Changing a nanobody against a fungal peroxiredoxin

The target was a thioredoxin-dependent peroxiredoxin from Agaricomycetes.

Target sequence: MTFQSLIGKPAPSITLPNYDGQTFTFTPGGTGLPAAIFFYPHAGTYGCTREACQFRDAIAEKHTFKPGRVQIIGISTDSVKKQQAFVEKEKLTYPVLSDVDKVAVTAYGVGKGLMGLATVARVTFIIDKKGILRDALDATVNYGAHSKFVSKWLDKLDEEDKAAAPATT

Starting nanobody: QLQLVESGGGLVQAGGSMRLSCAASGSIIDYAMGWHRQAPGKQRELVAAIFFDDTGYDDSVKGRFTISRDNTKNTVYLQMNSLKVEDTAVYYCARLIDEKKKEFYWGQGTQVTVSS

The predicted pose of the binder on its target:
């Protein structure tokens, strides 16, 4: 199964250990906020580090990424210990989940990256406030595209919300 | 145009080692690079890939082959240890052009022959 078959449908829920060892649950639509979930091949490698830091910087610097406007979640098949080291070294500010058994990878239909030789591709999913998976970017080599992809979608979702809002009294 | 030139192939006994080199005429630092091989009568297959410090290997070579790069020399290497007869193939260096279209710059190939 590939993630393409999931577009337009409710996103899969996730229950996985966070980097601190505590269980984290993602319930699509549960917060009333959009979510961006990014899968990456290996914690601590150059591309994964650049991508994770771009999301960290976007949360600190951009209005559309502020806490309370979007959930940002990182996932890889690395152990909790590796994810913890990654979060601590790079000062990441969002959940970073450990999917050693590929439960979320399988549920989201994430394929192999690095021309088929890496276990997990770099794929970012956009999930709207109702929990519907709207789009995905599969770009393992173009690691810099993912934060831009999310930024463009958050602007689009804001415009949809404005267009759907009833007129105020 | 980018050119990729493989070298280091030849004849080796099973259990032996060999190192392949791929010299690029331009920069490789920001690109995914790979080694593919094509055995007689088989399709070309990717066996090792590298992107910055991230590497991947086909299961048939994992633990025996190591891909590496020297960005100052624009060169990619494939260290092949514990060689088996089934590793006999033409080995091609490749630089990824477009991930979605699966387009590559290809080298001309270097023959590796493993004798029993």
């Amino acid at each position: 199964m590939t993630f393409q078959s999931l577009i337009g449908k409710p996103a899969p829920s996730i229950t996985l250990p966070n980097y601190d060892g505590q269980t984290f649950t993602f319930t699509p639509g549960g917060t009333g906020l959009p979510a961006a979930i990014f899968f990456y091949p290996h914690a601590g490698t150059y591309g994964c580090t650049r991508e994770a830091c771009q999301f960290r910087d976007a949360i600190a610097e951009k209005h559309t990424f502020k806490p309370g406007r979007v959930q940002i979640i990182g996932i890889s098949t690395d152990s909790v210990k590796k994810q913890q080291a990654f979060v601590e070294k790079e000062k990441l500010t969002y959940p970073v989940l450990s999917d050693v058994d590929k439960v979320a990878v399988t549920a989201y239909g994430v394929g192999k990256g690095l021309m088929g030789l890496a276990t997990v591709a770099r794929v970012t999913f956009i999930i709207d406030k109702k929990g519907i998976l709207r789009d995905a970017l599969d770009a393992t080599v173009n690691y810099g595209a993912h934060s831009k992809f999310v930024s463009k979608w958050l602007d689009k979702l804001d415009e949809e919300d404005k267009a759907a809002a009833p007129a105020t009294t | 145009q980018l050119q990729l030139v493989e070298s280091g192939g030849g004849l080796v006994q099973a259990g032996g080692s060999m190192r392949l080199s791929c010299a690029a005429s331009g920069s490789i630092i920001d690109y995914a690079m790979g080694w593919h091989r094509q055995a007689p009568g088989k399709q070309r297959e990717l066996v090792a890939a590298i992107f910055f410090d991230d590497t991947g290997y086909d299961d048939s070579v994992k633990g025996r082959f190591t891909i590496s790069r020297d960005n100052t020399k624009n060169t990619v290497y494939l260290q092949m240890n514990s060689l088996k007869v089934e590793d006999t193939a033409v080995y091609y260096c490749a630089r990824l052009i477009d991930e979605k279209k699966k387009e590559f710059y290809w080298g001309q190939g270097t023959q590796v022959t493993v004798s029993s």

All structures and binding effects here were computed, and none was checked by experiment.

1. D53G/D54E/G56S changed the binder's CDR2. Asp53 had touched target Thr45 and hydrogen-bonded to the Tyr46 backbone, Asp54 had hydrogen-bonded to target His42, and Gly56 had grazed target Leu114 and Leu117. Following these changes, the complex showed greatly impaired predicted binding. No reliable pose emerged, possibly because both aspartates' polar contacts were disturbed. The starting design remained the parent sequence.

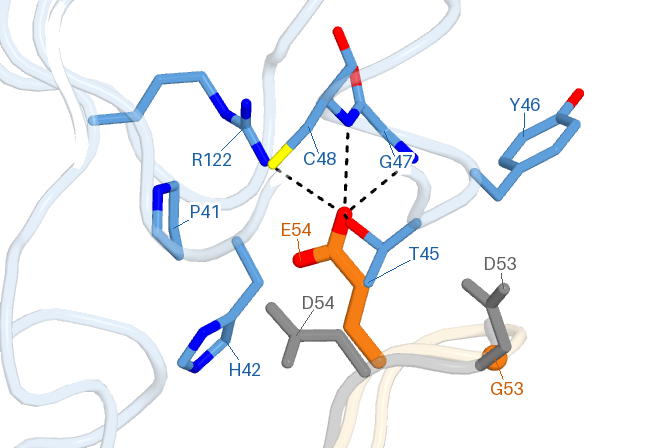
D54E and D53G near target His42, Thr45 and Tyr46, with old side chains gray, new ones orange and target residues blue. Each close-up shows one of several predicted models, with close polar atoms joined by dashes; the discussion ignores those that don't recur across predictions.

2. D54Q/E99I/F104W replaced Asp54 and two CDR3 residues: Glu99, which had hydrogen-bonded to the backbone of target Thr140 and Val141, and Phe104, which had rested on target Met115. Think of this step as a major downgrade to modeled binding. The binder could not be placed with confidence; isoleucine's inability to make side-chain hydrogen bonds may have contributed.

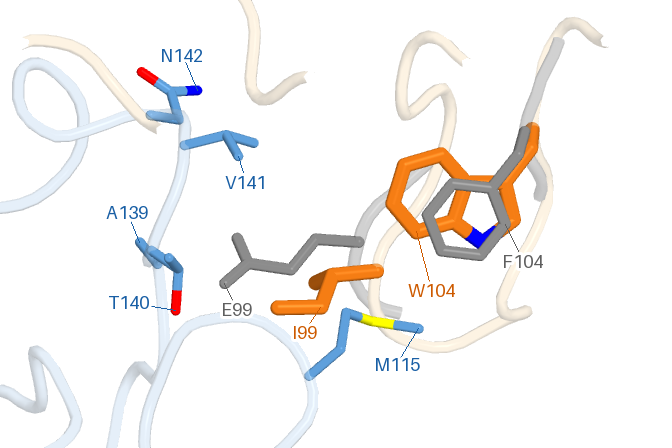
E99I and F104W beside target Met115, Thr140 and Val141.

3. F51E/F52G/G56D altered Gly56 and two aromatics, Phe51 against target Val141 and Tyr143, and Phe52 against target Tyr46. Introducing it gave a steep decline in predicted binding. No convincing complex formed, plausibly because charges and a glycine were poor partners for that largely nonpolar surface.

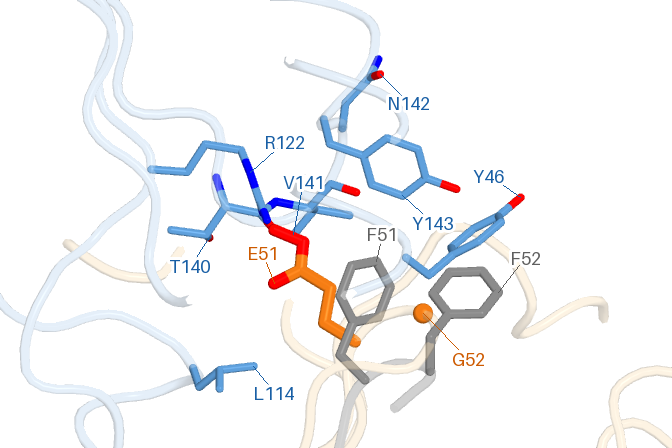
F51E and F52G with target Tyr46, Val141 and Tyr143.

4. F52G/D53G/G56D replaced Phe52 and Asp53, both partners of target Tyr46, along with Gly56. This variant's predicted engagement faded sharply, and its pose was uncertain. Adjacent glycines may have loosened the loop, and aspartate probably sat badly beside the target's leucines.

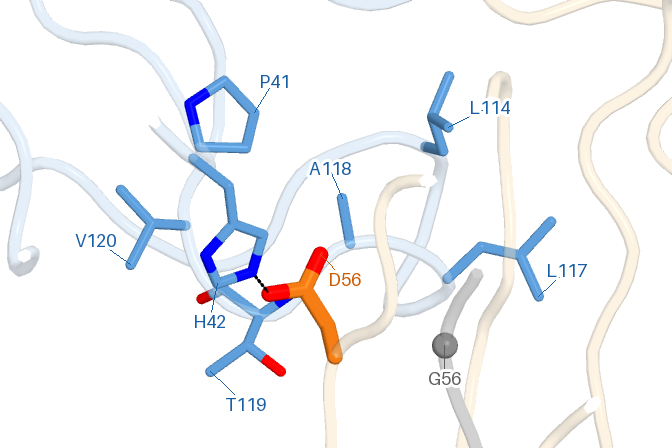
G56D near target Leu114, Leu117 and Ala118.

5. M33F/F52V/D54T changed CDR1's Met33, which had brushed target Met115, plus Phe52 and Asp54 at target Tyr46 and His42. Carrying these, the binder formed a modeled interaction that roughly matched that of the parent sequence, which was retained. Phe33 made no lasting contact, Val52 still met target Tyr46, and Thr54 only skimmed the surface. New packing of binder Ala32 on target Val141 may have offset the lost His42 bond.

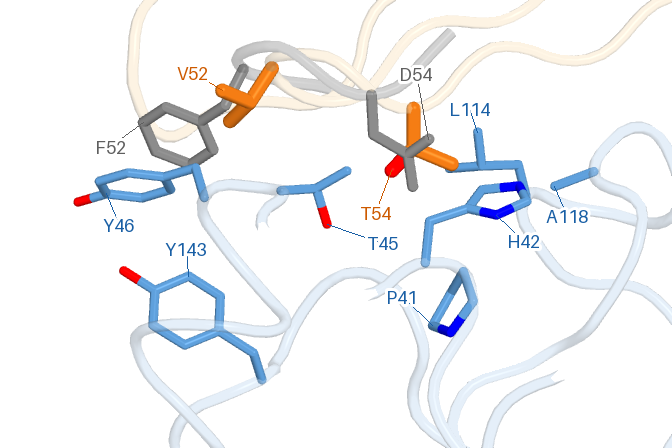
D54T and F52V beside target His42, Thr45 and Tyr46.

6. D53S/F104I altered the binder's contacts with target Thr45, Tyr46 and Met115. Afterward, the complex showed impaired computed binding. Ser53 and Ile104 barely reached target Tyr46 and Met115, respectively, and Asp54 switched its hydrogen bond from target His42 to Thr45. The smaller side chains apparently lost more than Phe52 gained by reaching target Tyr143.

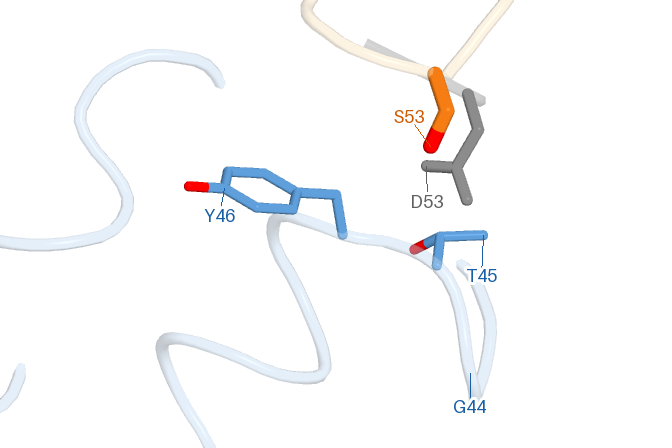
D53S with target Gly44, Thr45 and Tyr46.

7. F51Y/F52G/D54E changed Phe51 at target Val141 and Tyr143, Phe52 at target Tyr46, and Asp54 at target His42. Think of it as a severe downgrade to predicted binding. There was no dependable pose to inspect. Losing the side chain at 52 was a plausible cause, though neither other change could be excluded.

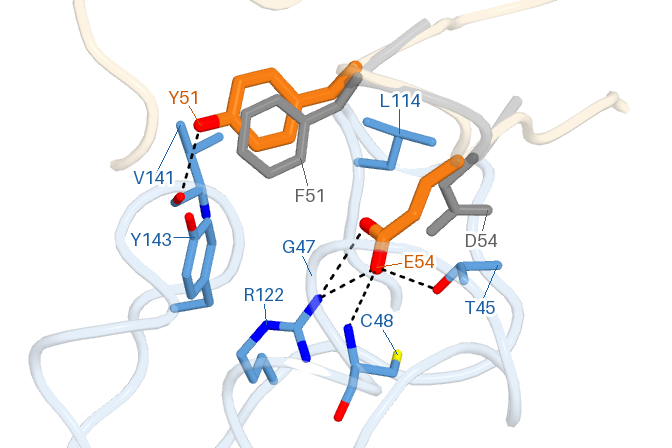
D54E and F51Y near target Thr45, Val141 and Tyr143.

8. D54Y/T55L/G56V enlarged Asp54, the partner of target His42, and Thr55 and Gly56, which had lightly touched target Leu114. The result was a decline in expected binding. Tyr54 packed against target Pro41, His42, Leu114 and Ala118, Val56 against Leu114, Leu117 and Ala118, and Leu55 found no stable partner. The bulk may have shifted the binder, since Ala49 and Leu96 lost their packing on target Leu114 and Met115.

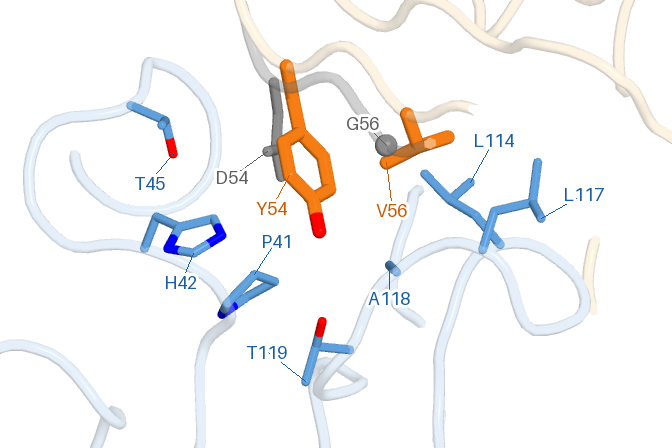
D54Y and G56V among target Pro41, His42, Leu114 and Leu117.

9. F52L/G56W/E99L replaced the ring on target Tyr46, the glycine near target Leu114, and the glutamate bonded to the target backbone. The variant's modeled engagement fell away steeply, with no trustworthy pose. Crowding at 56 or lost hydrogen bonds at 99 could have been responsible.

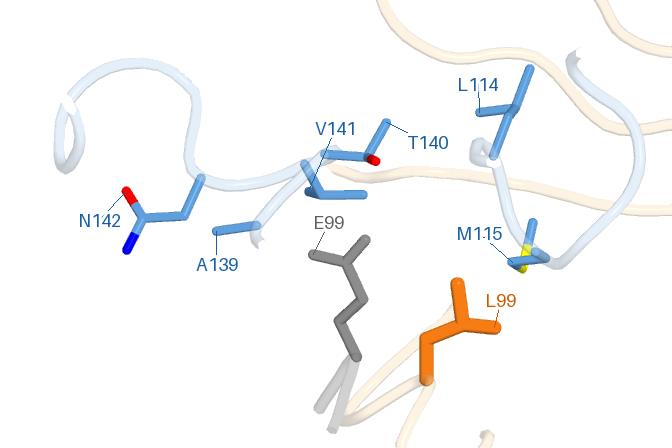
E99L, laid onto the parent sequence's pose, near target Ala139, Thr140 and Val141.

10. A32I/L96V changed two residues facing target Met115 and Val141: CDR1's Ala32 had barely reached them, while CDR3's Leu96 had packed on both. With this pair, the predicted interaction was stronger than the parent sequence's, and both changes were carried forward. Ile32 packed against target Leu114, Thr140 and Val141, Val96 kept Met115, and Glu99 rearranged to hydrogen-bond with target Thr140's side chain and Met115's backbone. Isoleucine may have filled a hydrophobic gap while valine made room, but neither was tried alone.

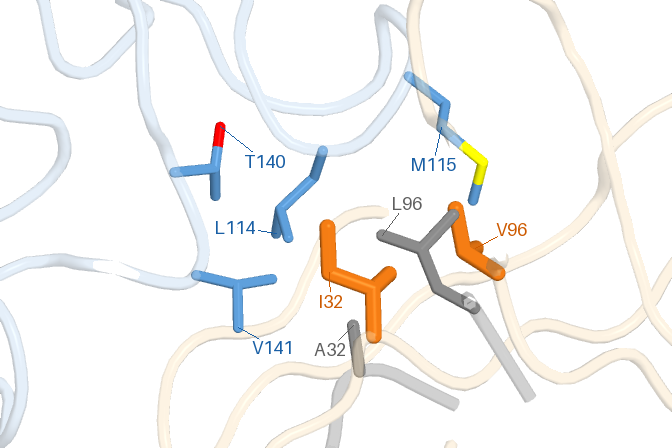
A32I and L96V with target Leu114, Met115, Thr140 and Val141.

11. K100R replaced a CDR3 lysine that met target Asp138 through packing, a salt bridge and a backbone hydrogen bond. Following it, the complex showed essentially unchanged predicted binding, so lysine stayed. Arg100 kept the salt bridge and bonded to the backbone of target Lys112 instead, apparently an even trade.

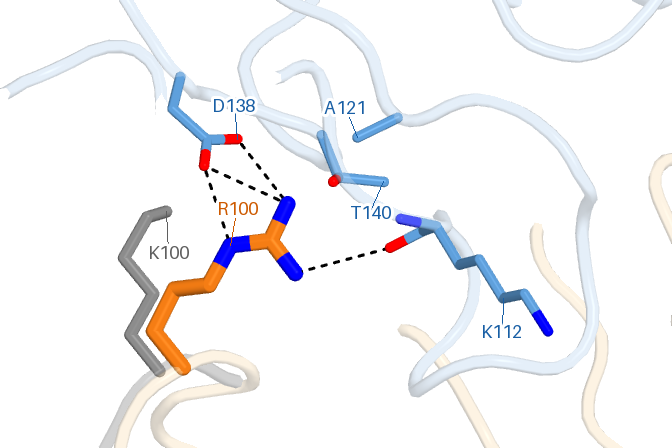
K100R near target Lys112 and Asp138.

12. D53G/G56D moved an aspartate from beside target Thr45 and Tyr46 to beside target Leu114 and Leu117. Think of this as a large downgrade to computed binding. The pose was unresolved even with Phe52 intact, suggesting that the lost backbone bond, the charge near the leucines, or both were damaging.

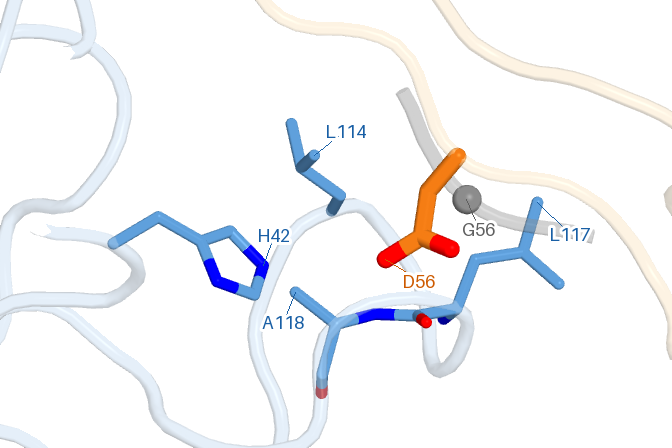
G56D beside target His42, Leu114 and Leu117.

13. A49E/E99L changed Ala49, which had grazed target Leu114, Met115 and Leu117, and Glu99, then bonded to target Thr140 and the Leu114 and Met115 backbone. Introducing them brought a sharp decline in predicted binding. Glu49 hydrogen-bonded to the backbone of target Met115, Leu117 and Ala118, while Leu99 offered only packing on Leu114 and Met115. Burying a charge and losing Glu99's bonds probably outweighed the new contacts.

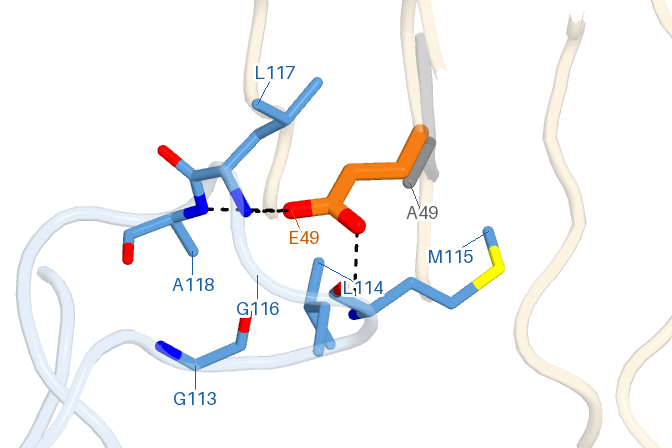
A49E with target Leu114, Met115, Leu117 and Ala118.

14. F52W enlarged the CDR2 ring lying against target Tyr46. The variant's predicted engagement intensified, and it became the parent sequence. Trp52 had the same partner, so the contacts alone did not explain the gain; its broader ring may have covered the tyrosine better.

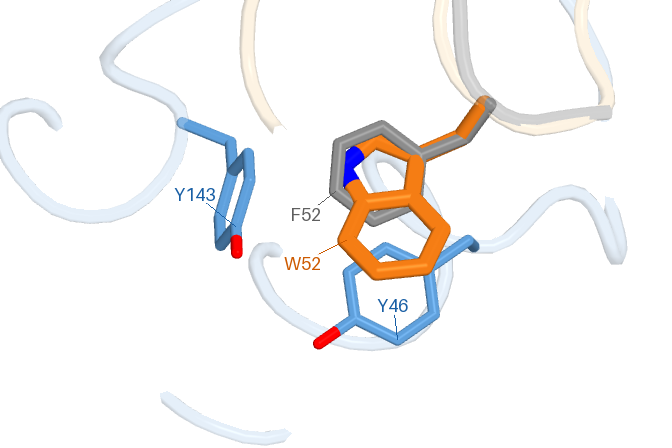
F52W near target Tyr46 and Tyr143.

15. D54K/F104L reversed the charge beside target His42 and Thr45 and replaced the ring on target Met115. Carrying both, the binder formed a far weaker modeled interaction than the parent sequence did. Lys54 still bonded to target His42 but left Thr45, Leu104 scarcely reached Met115, and Lys100 lost its salt bridge to target Asp138. Thinner packing and altered electrostatics may both have mattered.

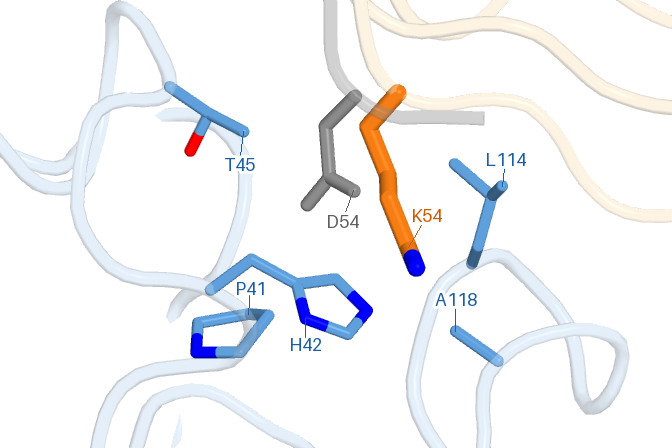
D54K beside target Pro41, His42 and Thr45.

16. T55V/K101N/F104W changed Thr55, which had brushed target His42 and Leu114, Lys101, which had no regular partner, and Phe104 on target Met115. Following this step, the complex showed improved predicted binding, and all three changes were kept. Val55 remained peripheral and Asn101 unengaged, while Trp104 and now Lys102 packed on target Met115. Better enclosure of that methionine may have outweighed losing Glu99's backbone bonds and Lys100's salt bridge, though no change was isolated.

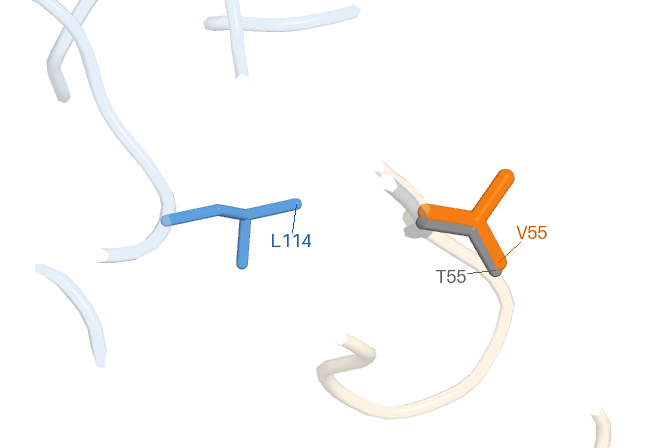
T55V next to target Leu114.

The best design carried A32I/F52W/T55V/L96V/K101N/F104W and was predicted to bind far better than the start: QLQLVESGGGLVQAGGSMRLSCAASGSIIDYIMGWHRQAPGKQRELVAAIFWDDVGYDDSVKGRFTISRDNTKNTVYLQMNSLKVEDTAVYYCARVIDEKNKEWYWGQGTQVTVSS

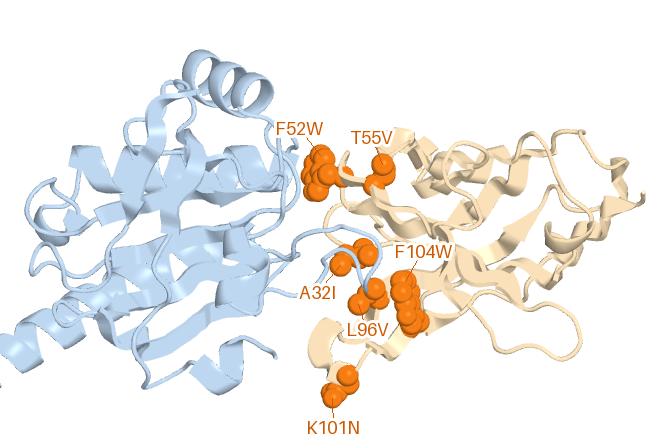
The whole final complex, with the target pale blue, the binder pale orange and side chains that differ from the start as orange spheres.

Overall, the predictions favored hydrophobic coverage of the target's loops. Binder Ile32 met target Leu114, Thr140 and Val141, while binder Leu46 (in the framework), Val96, Lys102 and Trp104 surrounded target Met115. Aromatics suited binder position 51, against target Val141 and Tyr143, and position 52, against target Tyr46, where tryptophan gave the only gain traced to a single change. The favored polar partners were Asp53 for the target's Tyr46 backbone, Asp54 for its His42 and Glu99 for its Thr140, although one combination tolerated threonine at 54.

The predictions disfavored designs with glycine at 52 or 53, glutamate at 49 or 51, any tested replacement of Gly56, or aliphatic residues at 99 or 104. Those changes always came with others, so their individual costs remained uncertain.